The target was a bacteriocin immunity protein, one of the proteins that shield bacteria from their own antibacterial toxins.

Target sequence: MKKMTKKELIELVKKIKNCEGSEEEIDDMIDILEKNIIYPDISNLIFYDEKTPEEIIDIALAYKAIQL

The site of interest was a largely helical surface with a mix of charged and hydrophobic side chains. The binder was a 126-residue nanobody, numbered here sequentially along the chain.

Starting nanobody: DVQLVESGGGLVQAGGSLRLSCAASGFTFSDYNMYWGRQAPGKGREWVSGINANGDTTAYASSVKGRFTISRDNAKNTLYLQMNNLKPEDTALYYCVKLGRPSKYLYGGIPPDAYWGQGTQVTVSS

Co-folded model of the target and the binder:
Amino acid sequence: MKKMTKKELIELVKKIKNCEGSEEEIDDMIDILEKNIIYPDISNLIFYDEKTPEEIIDIALAYKAIQL
Amino acid sequence: DVQLVESGGGLVQAGGSLRLSCAASGFTFSDYNMYWGRQAPGKGREWVSGINANGDTTAYASSVKGRFTISRDNAKNTLYLQMNNLKPEDTALYYCVKLGRPSKYLYGGIPPDAYWGQGTQVTVSS
């Protein structure tokens, strides 16, 4: 399993926002996104904010883990 | 068998209010996120609102935010939609919606494989 490109991440967010697929496929896409991005609770950013997929990914990729 | 039975629709003047109910049976209601959807005449189905299983997280379509309130009563297996300041564009068949399995995600949309009830008609006159 290797890292997705920024373009691939944006396309994944588009599919999630548009609910493109069965509920199982959508949950799987969110799970994949969460494995590629350390931003906490990215599904909230996808579903509840009025941001474009590009804005969402820009925010998520700029995030830096400050604990662990 | 899963059953979702909506009620509370009717004819109302613009600016008025209605409270919709959905009686749920055939599944463990308290385990599932629940949604309201609607279909206006000649249009496709549209997500309106969602609420998570325990009721502490809610979401709304931008067209209804601030006017509609989703709630649930898990002891009564009932989903509610309080609709205030109704507009003619709110005229639609309103559906209670359930997904096929519990999910930790409360979606901002309804997947095509969701279960929809029979619907209750809301008609808003100007």
């Amino acid at each position: 399993m290797k890292k997705m490109t920024k373009k691939e991440l944006i396309e994944l967010v588009k599919k999630i926002k548009n609910c493109e697929g069965s509920e199982e496929e959508i949950d799987d896409m969110i799970d994949i996104l969460e494995k590629n991005i350390i931003y906490p609770d990215i599904s909230n950013l996808i579903f509840y904010d009025e941001k474009t997929p590009e804005e969402i990914i820009d925010i998520a990729l700029a995030y830096k883990a400050i604990q662990l | 068998d899963v059953q979702l039975v909506e009620s509370g629709g009717g004819l109302v003047q613009a600016g008025g209010s209605l409270r919709l109910s959905c009686a749920a049976s055939g599944f463990t209601f308290s385990d599932y996120n629940m949604y309201w959807g609607r279909q206006a005449p000649g249009k496709g189905r549209e997500w309106v609102s969602g609420i998570n299983a325990n009721g502490d997280t809610t979401a709304y379509a931008s067209s209804v935010k601030g006017r509609f309130t989703i709630s649930r009563d898990n002891a009564k297996n009932t989903l509610y939609l309080q609709m205030n300041n109704l507009k003619p564009e709110d005229t639609a068949l309103y559906y209670c919606v359930k997904l096929g399995r519990p999910s930790k995600y409360l979606y901002g949309g309804i997947p095509p494989d969701a279960y929809w009830g029979q619907g209750t008609q809301v008609t808003v006159s100007s």

Every structure and every effect on binding below came from a computer prediction, and none was measured. Each design was built on the best one so far, called the parent. The starting nanobody had no reliable pose on the target, so its residues had no contacts to assign.

The first design made the mutation L106V in the binder's CDR3 loop, shortening a hydrophobic side chain. The predicted effect on binding was a loss. The variant had no reliable pose either, leaving no contacts to explain the drop.

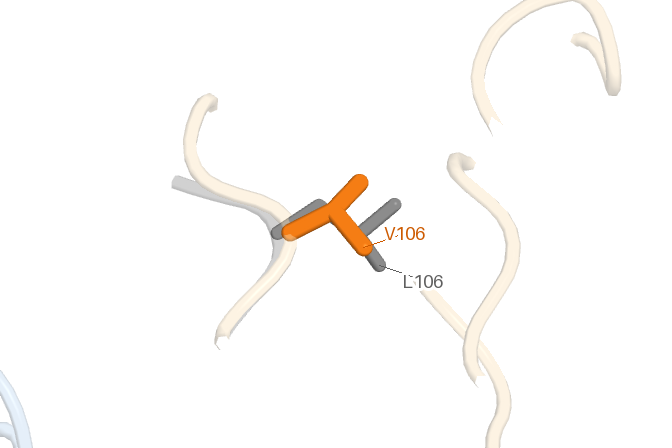
L106V, with the parent laid onto the variant's pose, in the scheme of old side chain gray, new one orange and target residues blue, though none is near enough to draw here. Throughout, dashed lines are the polar contacts of just the one model drawn; a bond that most other predictions lack is treated as absent in the text.

G108F put an aromatic ring on a CDR3 glycine. Modeling suggested that the binder lost affinity. Its placement stayed uncertain, so the cause could not be traced.

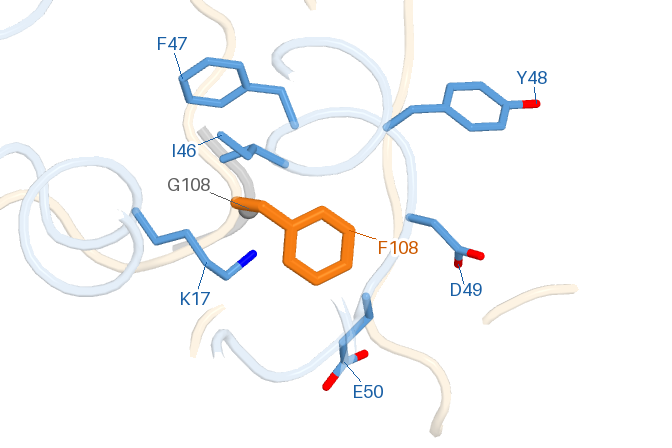
G108F near target K17, F47 and Y48, with the parent laid onto the variant's pose.

A59Y/Y105M added a tyrosine to CDR2 and removed one from CDR3. Predicted binding trailed that of the parent. No dependable pose emerged, and the two effects could not be separated.

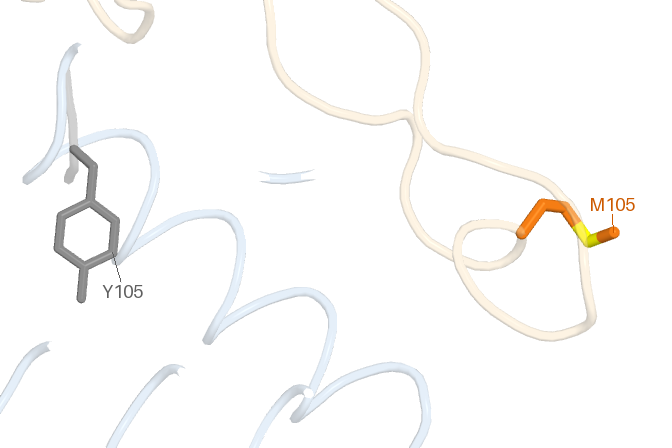
Y105M, with the parent laid onto the variant's pose and no target residue close enough to show.

Next came L99P/Y107N, which brought a rigid proline into CDR3 and swapped a ring for a small amide. This binder was expected to bind more weakly than the parent. With the complex still undefined, neither mutation could be singled out.

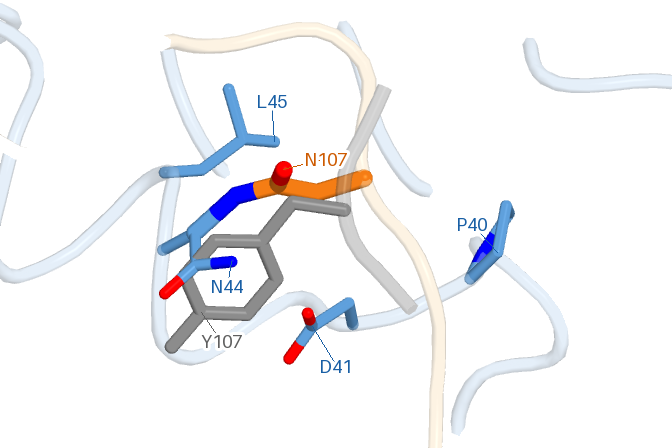
Y107N near target P40, D41, N44 and L45, with the parent laid onto the variant's pose.

R101Q removed a positive charge from CDR3. Adding it to the parent loosened the modeled grip. An acidic target might favor arginine, but there was no trustworthy pose to check that against.

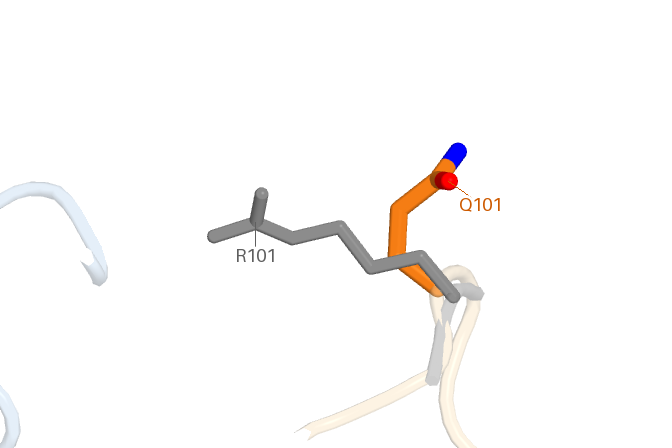
R101Q, with the parent laid onto the variant's pose and no target residue within drawing range.

L99V trimmed a leucine near the start of CDR3. The computed verdict was essentially no change. The pose remained unsettled, and the parent was kept.

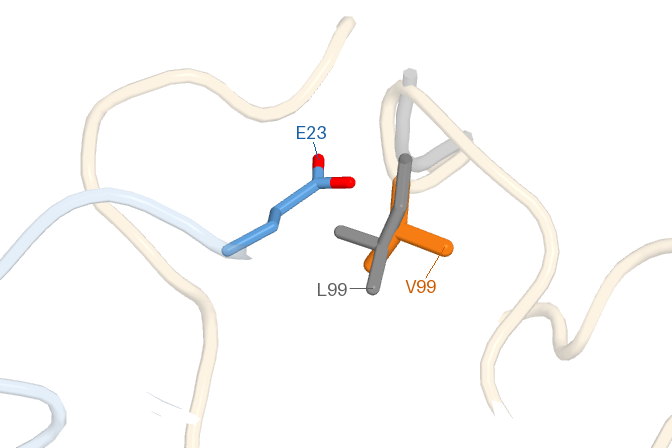
L99V beside target E23.

I110Y replaced a branched CDR3 side chain with a larger aromatic one. The model indicated that affinity fell, again without a firm pose to show why.

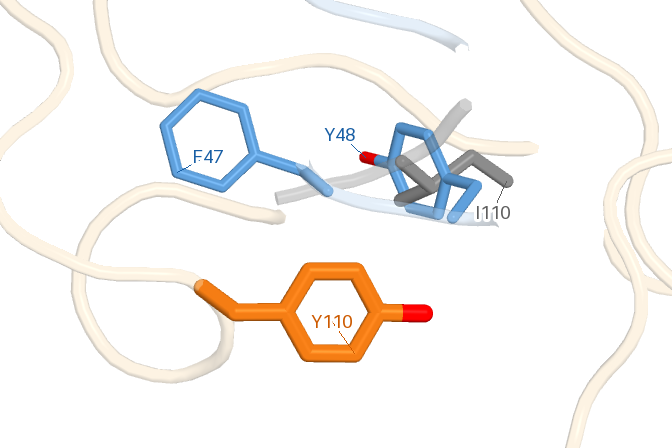
I110Y near target F47 and Y48, with the parent laid onto the variant's pose.

Y105N kept a hydrogen-bonding group in CDR3 but gave up the ring. Its predicted binding fell short of the parent's, and its contacts could not be assigned.

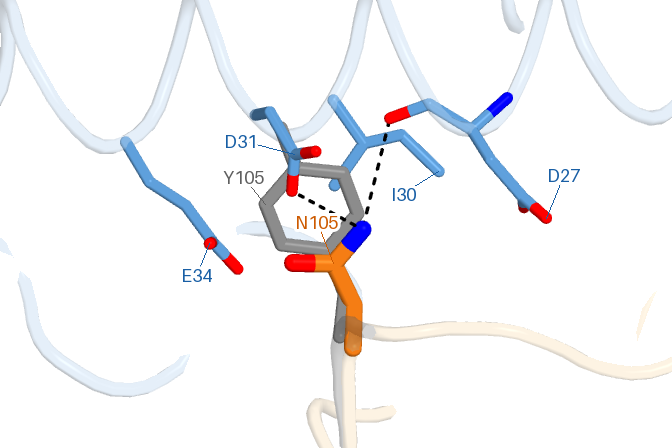
Y105N near target D27, I30, D31 and E34, with the parent laid onto the variant's pose.

G109Y placed a tyrosine on another CDR3 glycine with no known contacts. This design was predicted to bind far more strongly, and it became the parent. The nanobody now had a well-defined pose. Its Y109 lay against target K17, C19 and F47 and made a hydrogen bond to the backbone of target I16. The ring probably supplied an anchor that glycine could not, covering nonpolar surface while its hydroxyl reached a polar partner.

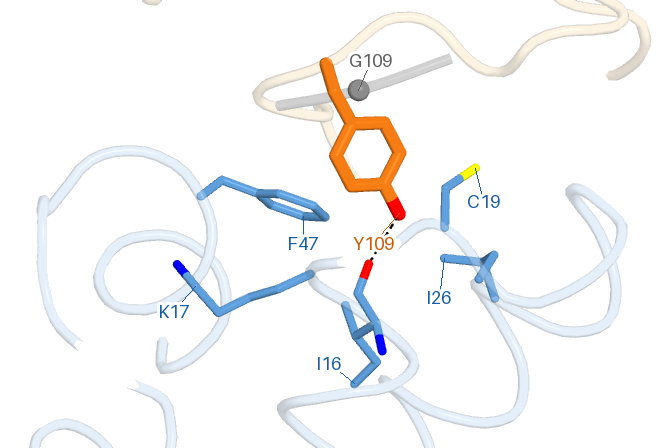
G109Y among target I16, K17, C19, I26 and F47.

G100Q/D113H changed two CDR3 residues near target E23. Binder G100 hydrogen bonded to that glutamate through its backbone, while D113 held a negative charge close to it. Together the mutations tightened the predicted grip, and both were carried forward. Q100 kept the backbone bond and also rested against E23, whereas H113 made no lasting target contact. Extra packing and relief of charge repulsion were both plausible reasons, but neither mutation was tried alone.

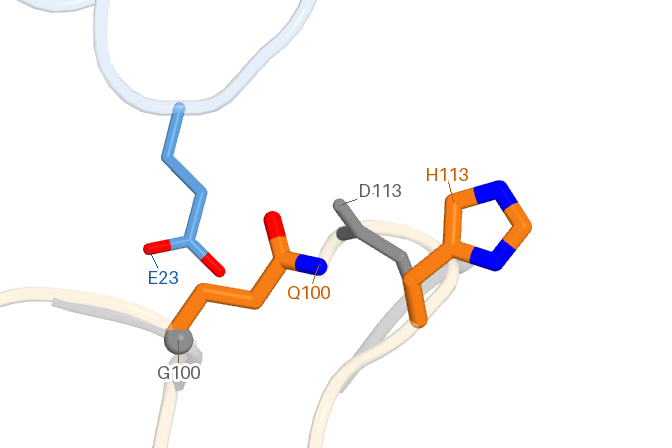
G100Q/D113H around target E23.

R101F/G108I made two CDR3 positions hydrophobic. Binder R101 had formed a salt bridge with target D27, a backbone hydrogen bond to E23 and close contacts with E23 and E24. Binder G108 only grazed target F47 and Y48. The prediction was a large loss of binding, and the pose became unreliable. Phenylalanine could not replace the salt bridge, and isoleucine may have crowded the loop, so either could have contributed.

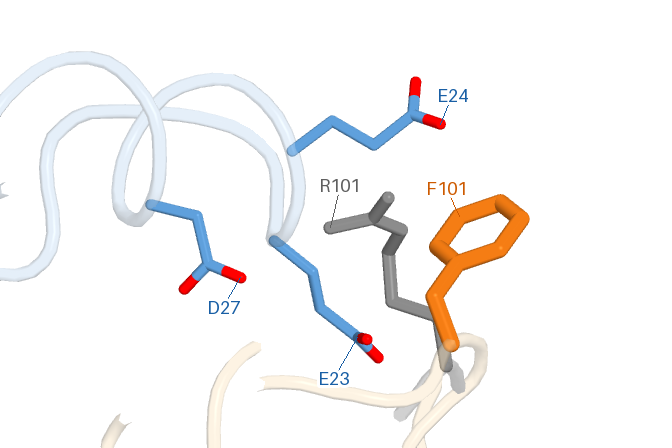
R101F near target E23, E24 and D27.

L99V/Y109V put valine in place of the binder leucine touching target E23 and the tyrosine contacting target I16, K17, C19 and F47. Modeling suggested a steep drop in affinity. The variant had no clear pose. Valine lacked the reach and hydroxyl of tyrosine, making position 109 the suspect, though the pair alone could not establish that.

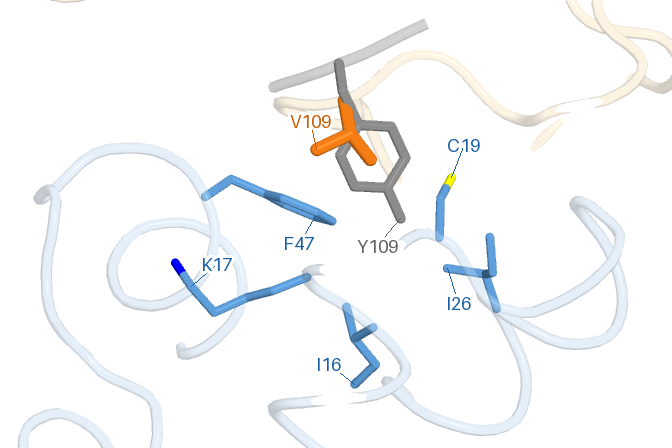
Y109V near target I16, K17, C19, I26 and F47.

L99V was then tried by itself, changing only the leucine against target E23. Predicted binding resembled that of the parent, which stayed in place. V99 still touched E23, although binder Y107 lost its hydrogen bond to that residue's backbone and its contact with target I26. This tolerance pointed to Y109V as the main cause of the previous loss.

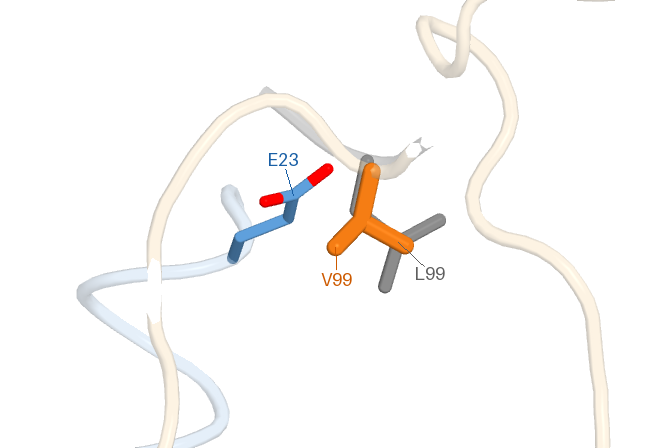
L99V next to target E23.

P102H replaced a CDR3 proline that only brushed target D27. This binder was computed to bind more weakly than the parent. Histidine made equally little contact, and binder Q100 no longer rested against target E23. Proline's value may have been in shaping the loop for its neighbors.

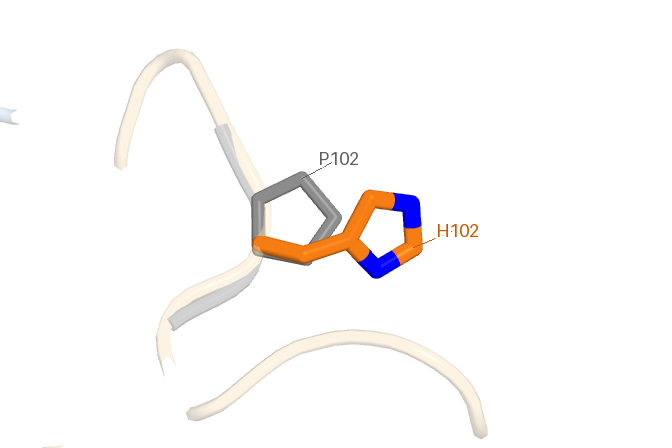
P102H, with no target residue near enough to appear.

G108F was tried on the current parent, where the glycine made glancing contact with target F47 and Y48. It greatly weakened the modeled grip. The new ring did pack against both aromatics, but target Y48 lost its contacts with binder W47 and A59 and its hydrogen bond to the backbone of binder L106. The added bulk seemingly disrupted a fit that several residues depended on.

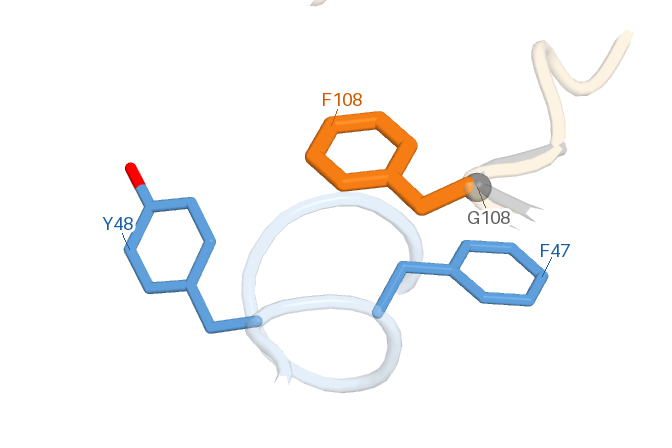
G108F beside target F47 and Y48.

Y109K substituted a flexible, charged chain for the ring that lay against target K17, C19 and F47 and bonded to I16. The computed result was a large loss. K109 touched only target N18, and binder P111 lost contact with target E23. Lysine had length but no flat face, and its charge may have been unwelcome near target K17.

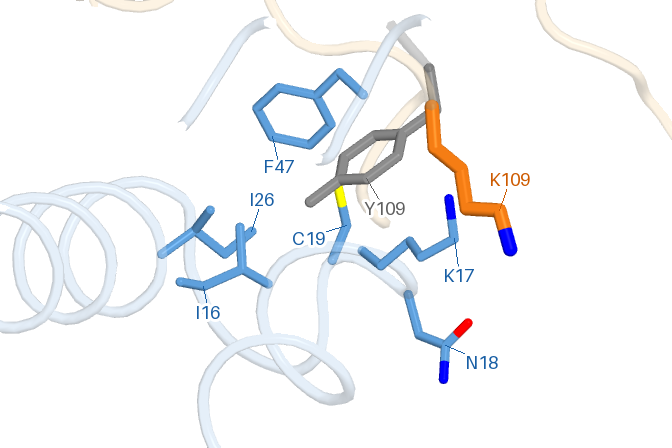
Y109K near target I16, K17, N18, C19, I26 and F47.

A59I/Y105N altered two separate contact points. Binder A59 sat against target Y48, while Y105 stretched across target D27, I30, D31 and E34, hydrogen bonding to the last two. Modeling indicated that much of the affinity was lost, along with any dependable pose. Asparagine was probably too small to span that surface, consistent with its earlier result alone, but isoleucine could also have crowded Y48.

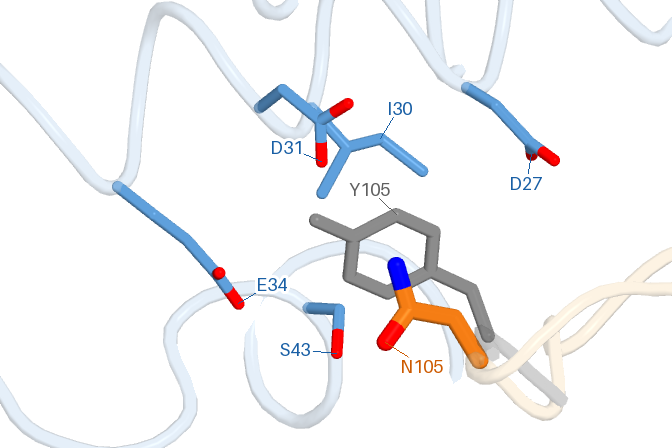
Y105N near target D27, I30, D31, E34 and S43, with the variant laid onto the parent's pose.

L106V was revisited on this parent, whose L106 hydrogen bonded to target Y48 through its backbone. Predicted binding surpassed that of the parent, and the mutation was kept. V106 made the same bond, so the contacts did not explain the gain. Valine may have steadied the loop in this pose. The same mutation had ranked lower in the starting nanobody, so its effect depended on the surrounding sequence.

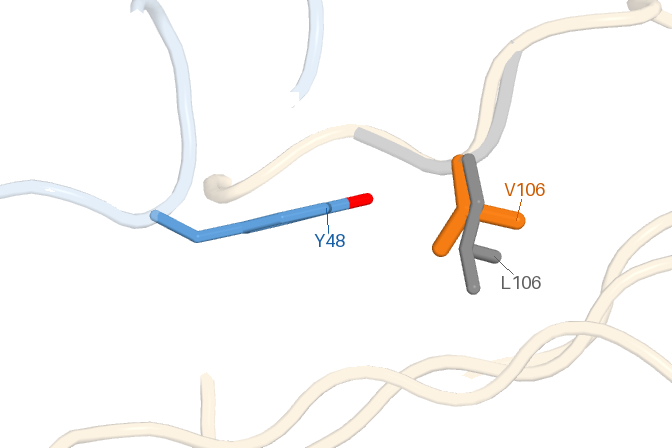
L106V beside target Y48.

Y109N exchanged the tyrosine contacting target I16, K17, C19 and F47 for a short polar residue. This design was expected to bind far more weakly, and the parent was retained. No reliable pose remained. As with glycine, valine and lysine, the likely shortcoming was the lack of a broad ring with a hydrogen-bonding tip.

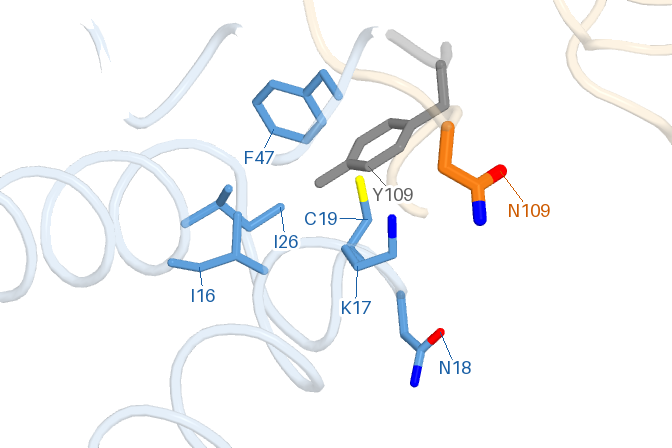
Y109N near target I16, K17, N18, C19, I26 and F47.

The best design overall carried G100Q/L106V/G109Y/D113H. It was predicted to bind far better than the starting nanobody, with a confidently modeled interface.

Final nanobody: DVQLVESGGGLVQAGGSLRLSCAASGFTFSDYNMYWGRQAPGKGREWVSGINANGDTTAYASSVKGRFTISRDNAKNTLYLQMNNLKPEDTALYYCVKLQRPSKYVYGYIPPHAYWGQGTQVTVSS

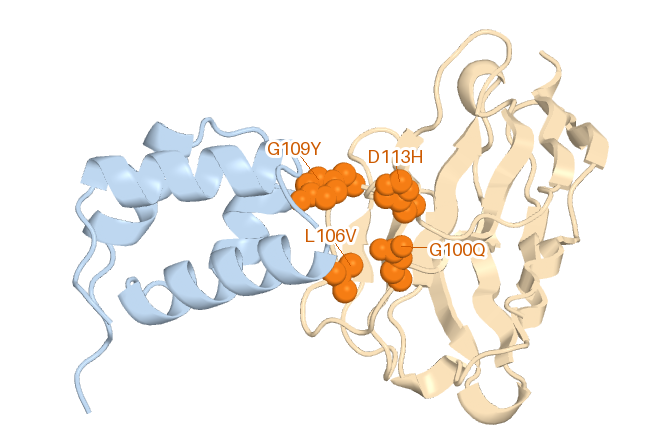
The final complex, with the target pale blue, the binder pale orange and the side chains that differ from the start shown as orange spheres.

For this target, the predictions favored a CDR3 rich in tyrosine. The clearest requirement was binder Y109, covering target K17, C19 and F47 and bonding to the backbone of I16. Binder Y105 spanned target I30 and its acidic neighbors, while Y107 packed against target I26 and F47 and hydrogen bonded to E23 and D27. Every design that replaced one of these tyrosines ranked lower, though Y107 was changed only in a pair and without a reliable pose.

Along the target's acidic helix, the favored design presented positive and polar groups. Binder R101 paired with target D27, K104 paired with D31, and S103 hydrogen bonded to D27. Binder Q100 and P111 rested against target E23, and the best design no longer had a negative charge at binder position 113. Elsewhere, target Y48 met binder W47, A59 and the backbone of V106, while binder S62 bonded to target E50.

The predictions favored keeping glycine at binder position 108 and proline at 102, with valine at 106 and either leucine or valine at 99. They argued against removing the anchoring tyrosines, giving up the charge at 101 or adding bulk where the binder already fitted around target Y48.